# Nanobody swaps against a PTS EIIA type-2 domain

The target is a PTS EIIA type-2 domain-containing protein from Enterococcus.

Target sequence: MNASPLYQIFLDRELISKQQVYQFIAETAVPLLTTKEKGQIVDSFIAREKIGNNQIADQVVLPHLENSLLKKSEIYLIRLKEEMQEWTKDIQNIKLIIVILLKEDETFEEKKEISNFTRKLADEQFLEKLLTLKTEADFYKEIQKNEEEK

Starting nanobody, numbered sequentially along the chain: QVQLVESGGGVVQTGDSLMLSCTVSGHTLSTYNAGWFRQTPRKQREFVAAIDNDGDIEIYGNSVKGRFTVSRDNAKNMVYLRMNSLKPEDTAVYFCAVSPIHSVLIAIPSQYAYWGQGTQVTVSS

Predicted starting complex, target first:
Amino acid sequence: MNASPLYQIFLDRELISKQQVYQFIAETAVPLLTTKEKGQIVDSFIAREKIGNNQIADQVVLPHLENSLLKKSEIYLIRLKEEMQEWTKDIQNIKLIIVILLKEDETFEEKKEISNFTRKLADEQFLEKLLTLKTEADFYKEIQKNEEEK
Amino acid sequence: QVQLVESGGGVVQTGDSLMLSCTVSGHTLSTYNAGWFRQTPRKQREFVAAIDNDGDIEIYGNSVKGRFTVSRDNAKNMVYLRMNSLKPEDTAVYFCAVSPIHSVLIAIPSQYAYWGQGTQVTVSS
Repeated sequence: MNASPLYQIFLDRELISKQQVYQFIAETAVPLLTTKEKGQIVDSFIAREKIGNNQIADQVVLPHLENSLLKKSEIYLIRLKEEMQEWTKDIQNIKLIIVILLKEDETFEEKKEISNFTRKLADEQFLEKLLTLKTEADFYKEIQKNEEEK
Repeated sequence: QVQLVESGGGVVQTGDSLMLSCTVSGHTLSTYNAGWFRQTPRKQREFVAAIDNDGDIEIYGNSVKGRFTVSRDNAKNMVYLRMNSLKPEDTAVYFCAVSPIHSVLIAIPSQYAYWGQGTQVTVSS
């Protein structure tokens, strides 16, 4: 199977706080940037939270960011090994973190592909499957299911 | 204060067409993405269609693709939903919603900041 360059899947991660998740995202997305620049990514996620609620379903959050330090647009699917008890004071018991990273000035075609993916996030059954699927291959299959049905 | 008012709902027959309109006041529509959602009893809101602030990206729910068309007129602060080939399954309260410019999260209801009160569409068999 040829993995889509847009998606990265991380199963059974041992991340116990929102800060650790944001740091993991920065390290993964922009590994060649300086510690200060990676800190700017983390700060941008925190600032973005103040504009809107990142929780999209029970156990599921959707941190998202458009930022000039990003070299490409990506979607991360991070399922935690242990449920995180507190993401924020108002968002608790998180198991699945879906991340949308958008580089500035992204193409129409890439934006449309990302927007089409977000349709799946409105489907509770899709999210419930992601919470229980066992393998990375099953995640990719589920993500691409609508395109195969077209 | 942003306000959204839907109009154009009603009772129609299977196969009919209907056009919903959404008037946005209190803010300039061109700074917002717009979406249409629908609600039936005992289900969460279902994504119907959305259009980005420039009108370049249109996204449709699978159940309405090919039958419904979303459009916008930023000069008139209006968003539209043309519904063709209506089926009884399309019976719902239809809501217009707008969100700040975030170009890719337009299908997720929790990302919308402002909502209308809804307009009923009922499709008789």

All structures and binding outcomes here are computed predictions, and none comes from an assay.

## I57W + I59L + S110R

I57W + I59L + S110R yields a binder predicted to be about equivalent to the incumbent, the best design so far. In CDR2, W57 keeps the target's K111 but trades F108 for S115, while L59 keeps S115 and lets go of R119. The binder's D56 also leaves F108. In CDR3, R110 rests on the target's I56, which serine only grazed, and the binder's I108 joins it there. Gains and losses may cancel, so the starting design stays.

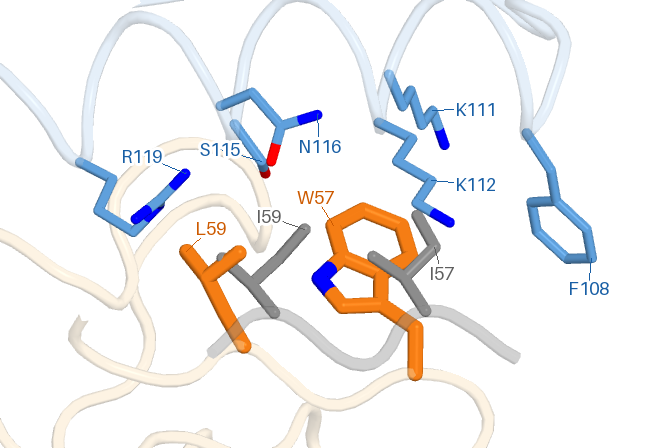
I57W and I59L near the target's F108, K111, S115 and R119, with old side chains gray, new ones orange and target residues blue. Only one of the repeated predictions is pictured each time, with dashes for its possible hydrogen bonds; a bond that most other predictions lack is treated as absent in the text.

## D56S + I59S + H102Q

For D56S + I59S + H102Q, the model expects binding to fall. S56 still touches the target's F108, and Q102 in CDR3 skims several target residues around H64 without settling on any. The clearest change is at binder position 59, where isoleucine lay against the target's S115 and R119 and serine hardly reaches R119. Lost nonpolar contact is a plausible cause, though the swaps cannot be separated.

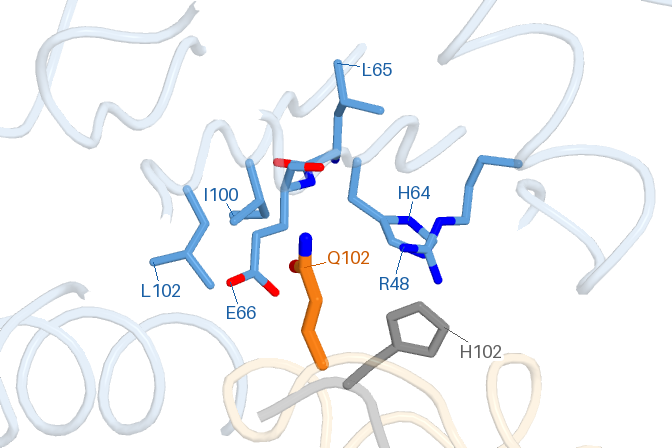
H102Q beside the target's R48, H64, E66 and L102.

## S110N

Set against the incumbent, the S110N mutant is indistinguishable in predicted binding. Asparagine turns a glancing contact with a target loop into a hydrogen bond to the Q55 backbone and packing against I56. The binder's framework N62 also gains a hydrogen bond to the target's N146. These extra contacts bring no clear benefit, and the swap is not kept.

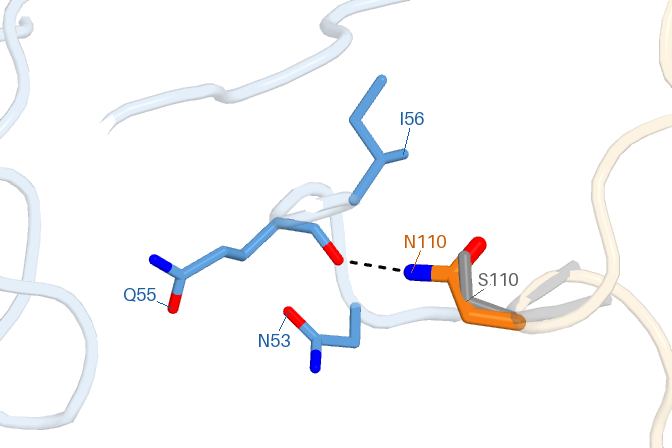
S110N beside the target's N53, Q55 and I56.

## D56E + I57L + H102I

Bearing D56E + I57L + H102I, the nanobody is predicted to bind more strongly. Histidine at 102 only brushed the target's R48, whereas isoleucine sits against H64, offering a nonpolar surface to its ring. L57 keeps the target's F108 and reaches K112 instead of K111, while E56 loosens its hold on F108. The binder's L105 also gains contact with the target's T118. Better packing may explain the gain, but no single swap can take the credit. All three enter the incumbent.

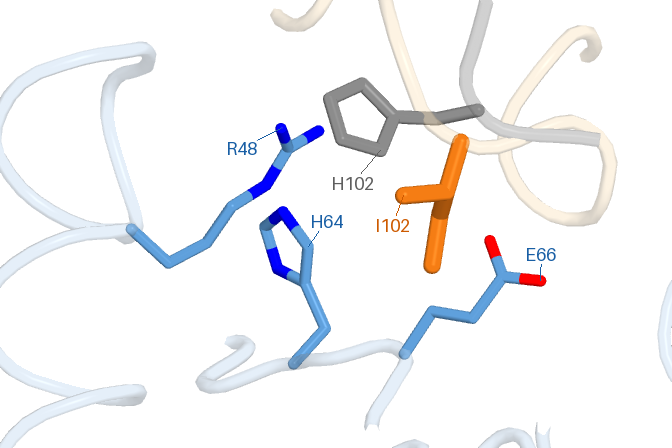
H102I near the target's R48, H64 and E66.

## L105R

The predicted call on L105R is that it greatly reduces binding. The incumbent's L105, in CDR3, nestles among the target's L62, H64 and T118. With arginine, the model finds no reliable way to place the binder. A long, charged side chain probably fits poorly in this largely nonpolar site.

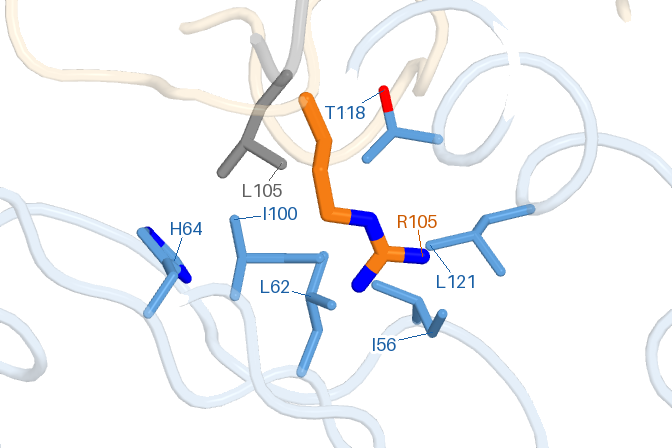
L105R, laid onto the earlier design's pose, among the target's L62, H64, T118 and L121.

## I102L + A107I + P109D

I102L + A107I + P109D yields a far looser binder in the prediction. In the incumbent, I102 touches the target's H64, A107 lies against R119, and P109 just reaches A122. The mutant has no dependable binding geometry, so its contacts cannot be read. Extra bulk at 107 or loss of the proline's rigidity could disturb CDR3, and the change of shape at 102 may also matter.

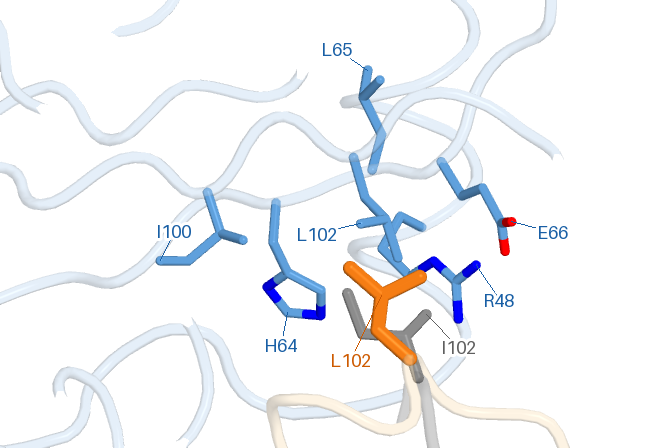
I102L near the target's R48, H64, E66 and L102.

## E56A + I59W + L105W

For E56A + I59W + L105W, the model expects binding to fall steeply. E56 had little contact to lose, but I59 rested on the target's S115, and L105 on L62, H64 and T118. The mutant's placement is uncertain. Two tryptophans in place of aliphatic residues may be more than the interface can accommodate.

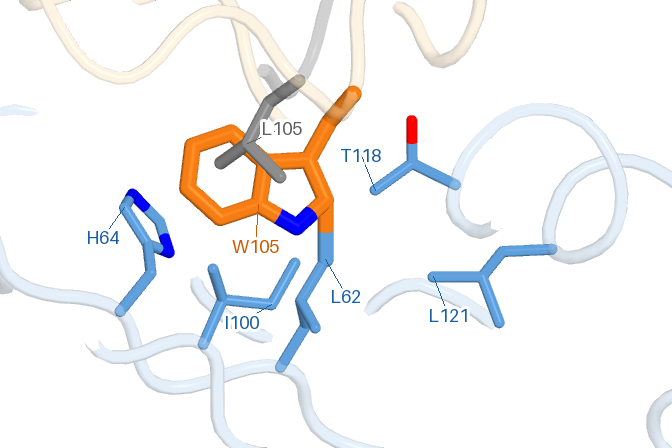
L105W near the target's L62, H64, T118 and L121.

## L105Y + I108T + P109G

Compared with the incumbent, L105Y + I108T + P109G is far inferior in predicted binding, and no trustworthy complex emerges. Tyrosine puts a ring at the leucine's site by the target's L62 and H64. Threonine adds polarity where isoleucine met the target's T118 and L121, and glycine frees the backbone near A122. Any of these could be responsible, though every larger residue tried at 105 has accompanied a large predicted loss.

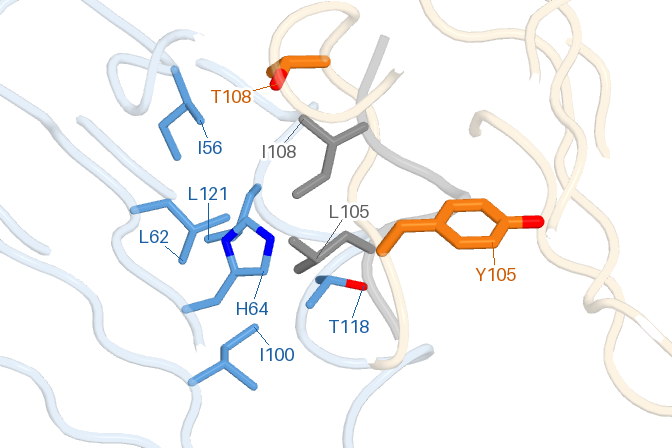
L105Y and I108T near the target's I56, L62, H64, T118 and L121.

## S103A

With S103A, the nanobody is predicted to bind much more strongly. This CDR3 serine made only faint contact with the target's K111 and S115, while alanine sits against K111.

The neighbouring contacts rearrange too. The binder's I102 gains the target's L102, and the backbone of L105 forms hydrogen bonds to the target's S115 and T118. In exchange, V104 gives up its backbone bond to T118, and L105 leaves L62 and H64. Removing a hydroxyl that had no steady partner seems to let the loop seat better along the target helix. S103A joins the incumbent.

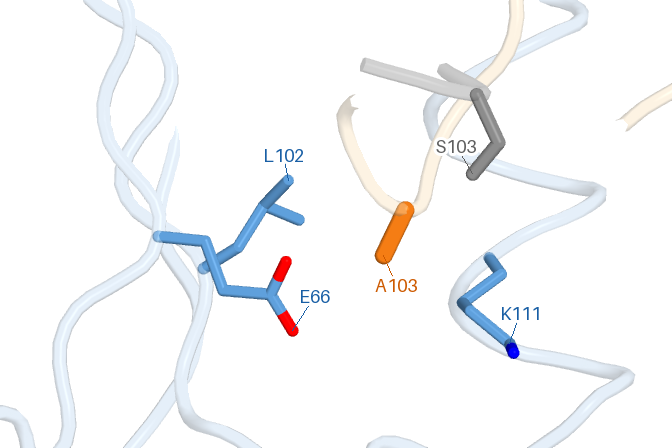
S103A near the target's E66, L102 and K111.

## E56R

E56R is predicted to do essentially nothing to binding. Glutamate and arginine both merely graze the target's F108, although the binder's I102 loses its contact with the target's L102. Tolerance of a charge reversal suggests that position 56 contributes little. The incumbent keeps E56.

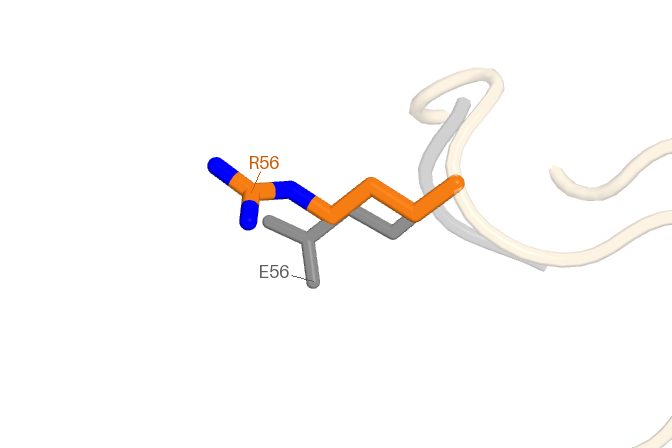
E56R, with no target residue close enough to be drawn.

## I108V

Applied to the incumbent, I108V yields a tighter predicted binder. Valine keeps the isoleucine's contacts with the target's I56 and L121 and adds A122, while the binder's I59 gains the target's N116. Being one carbon smaller but still branched and nonpolar, valine may let the loop settle closer to this hydrophobic patch. The swap is carried forward.

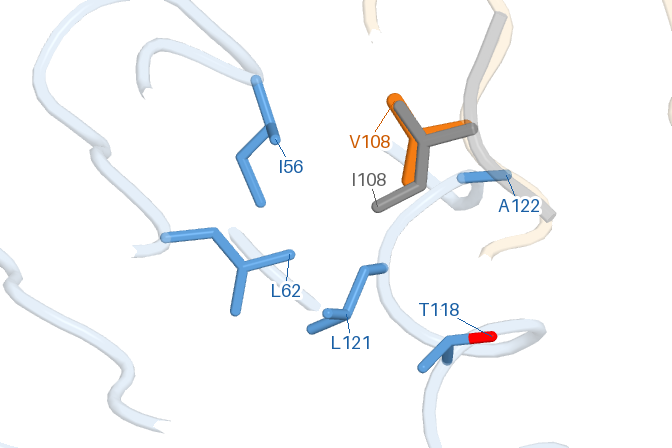
I108V among the target's I56, L62, T118, L121 and A122.

## I101M

For I101M, the model expects binding to hold. The CDR3 isoleucine only skims the target's R48, and methionine finds no lasting partner. This side chain appears peripheral to the interface, and the incumbent stands.

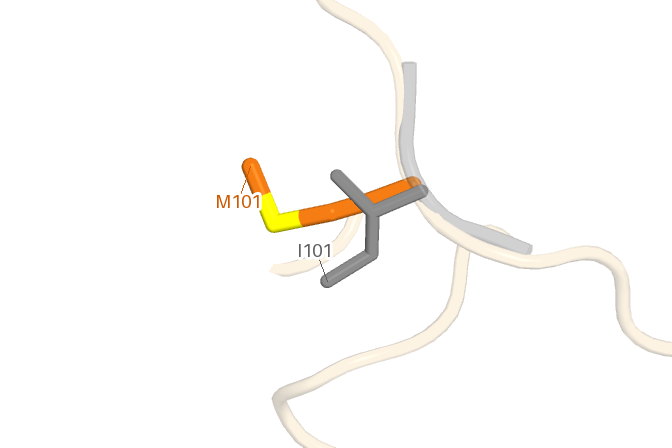
I101M, with no target residue near enough to be shown.

## L57Y + I59S + V104I

The L57Y + I59S + V104I mutant falls far below the incumbent in predicted binding. All three swaps alter well-engaged residues. L57 lay against the target's F108, K111 and K112, I59 against S115, N116 and R119, and V104 against L102, K111 and I114. The model cannot place the mutant with confidence. Crowding at 57 or 104 and lost packing at 59 are all possible causes.

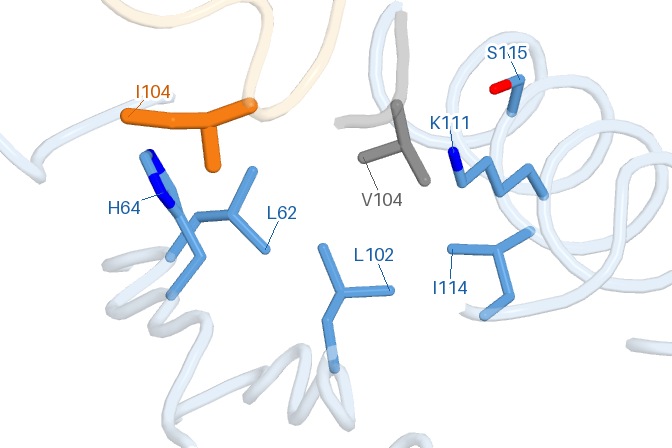
V104I, laid onto the earlier design's pose, near the target's L102, K111, I114 and S115.

## S110G

Carrying S110G, the nanobody is expected to bind much less strongly. In this incumbent, S110 hydrogen-bonds to the backbone of the target's Q55, and glycine makes no stable contact. Farther away, the binder's I59 loses the target's N116, and I106 loses H64. Since asparagine and arginine were tolerated here in the starting design, the likely problem is having no side chain at all, which removes the contact and may make CDR3 too flexible.

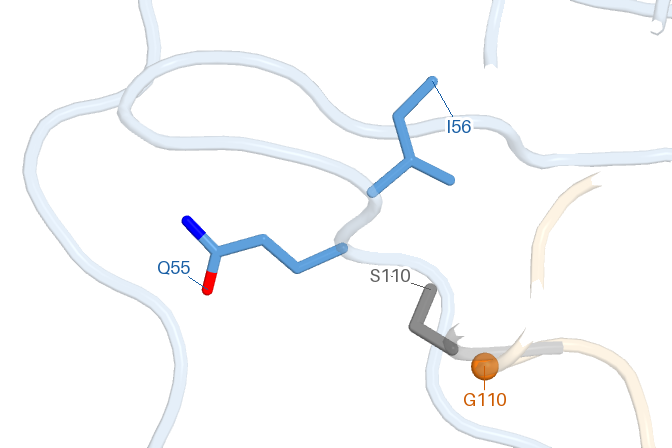
S110G beside the target's Q55 and I56.

## I59V + I101P + V104E

The prediction for I59V + I101P + V104E is sharply reduced binding. V59 retains the target's R119 but drops S115 and N116, and P101 loses the faint contact with R48. E104 keeps I114 but loses the target's L102 and K111. The binder's E58, I106 and Q111 also lose their contacts with the target's K112, H64 and I56, respectively. A carboxylate in a nonpolar site is a likely contributor, although the other swaps may share the blame.

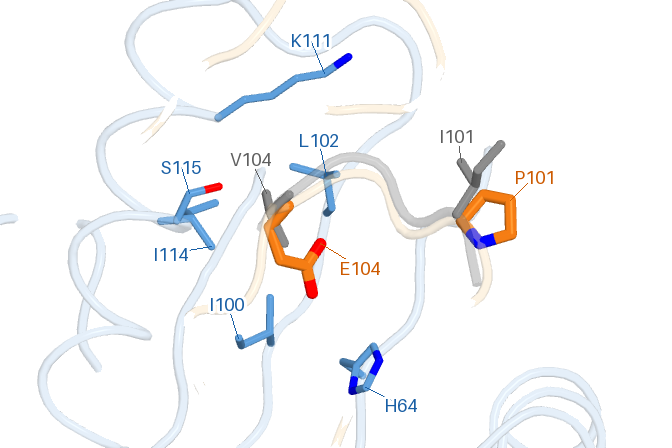
V104E and I101P, with the target's H64, L102, K111, I114 and S115.

## What this target wants from a binder

The best design overall carries D56E + I57L + H102I + S103A + I108V. Its predicted binding is far better than the starting nanobody's, and its interface is modelled with confidence.

Final sequence: QVQLVESGGGVVQTGDSLMLSCTVSGHTLSTYNAGWFRQTPRKQREFVAAIDNDGELEIYGNSVKGRFTVSRDNAKNMVYLRMNSLKPEDTAVYFCAVSPIIAVLIAVPSQYAYWGQGTQVTVSS

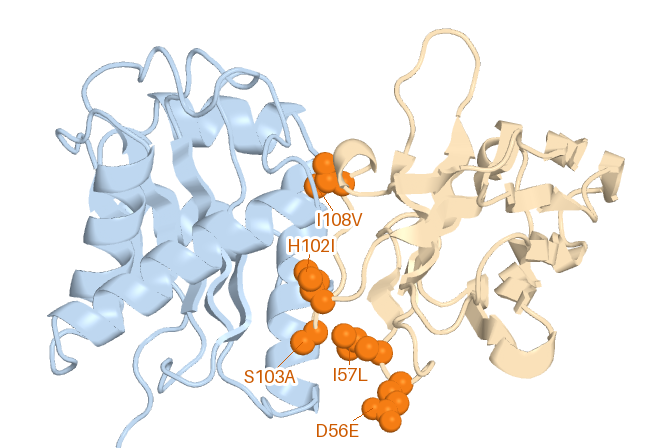
The final complex, with the target pale blue, the binder pale orange and the side chains that differ from the start as orange spheres.

The predictions favor a CDR3 with compact, nonpolar side chains. The clearest evidence is for A103 against the target's K111 and V108 against I56, L121 and A122. The favored loop also has I102 on the target's H64 and V104 between L102, K111 and I114. It retains L105 and A107, whose backbones hydrogen-bond to the target's T118. Position 110 appears to need a polar side chain that can reach the target's Q55 and I56.

In CDR2, the predictions lean toward aliphatic L57 and I59 along the target helix from F108 to R119, though neither position was varied alone. The framework's F47, Y60 and N62 also engage the target's R119, and Q44 bonds to E124. Binder positions 56 and 101 tolerate the single swaps tried.

The swaps most clearly disfavored are arginine at 105 and glycine at 110. On the weaker evidence of combined swaps, the predictions also argue against aromatics at 105, charge at 104, shrinking I59 and replacing P109.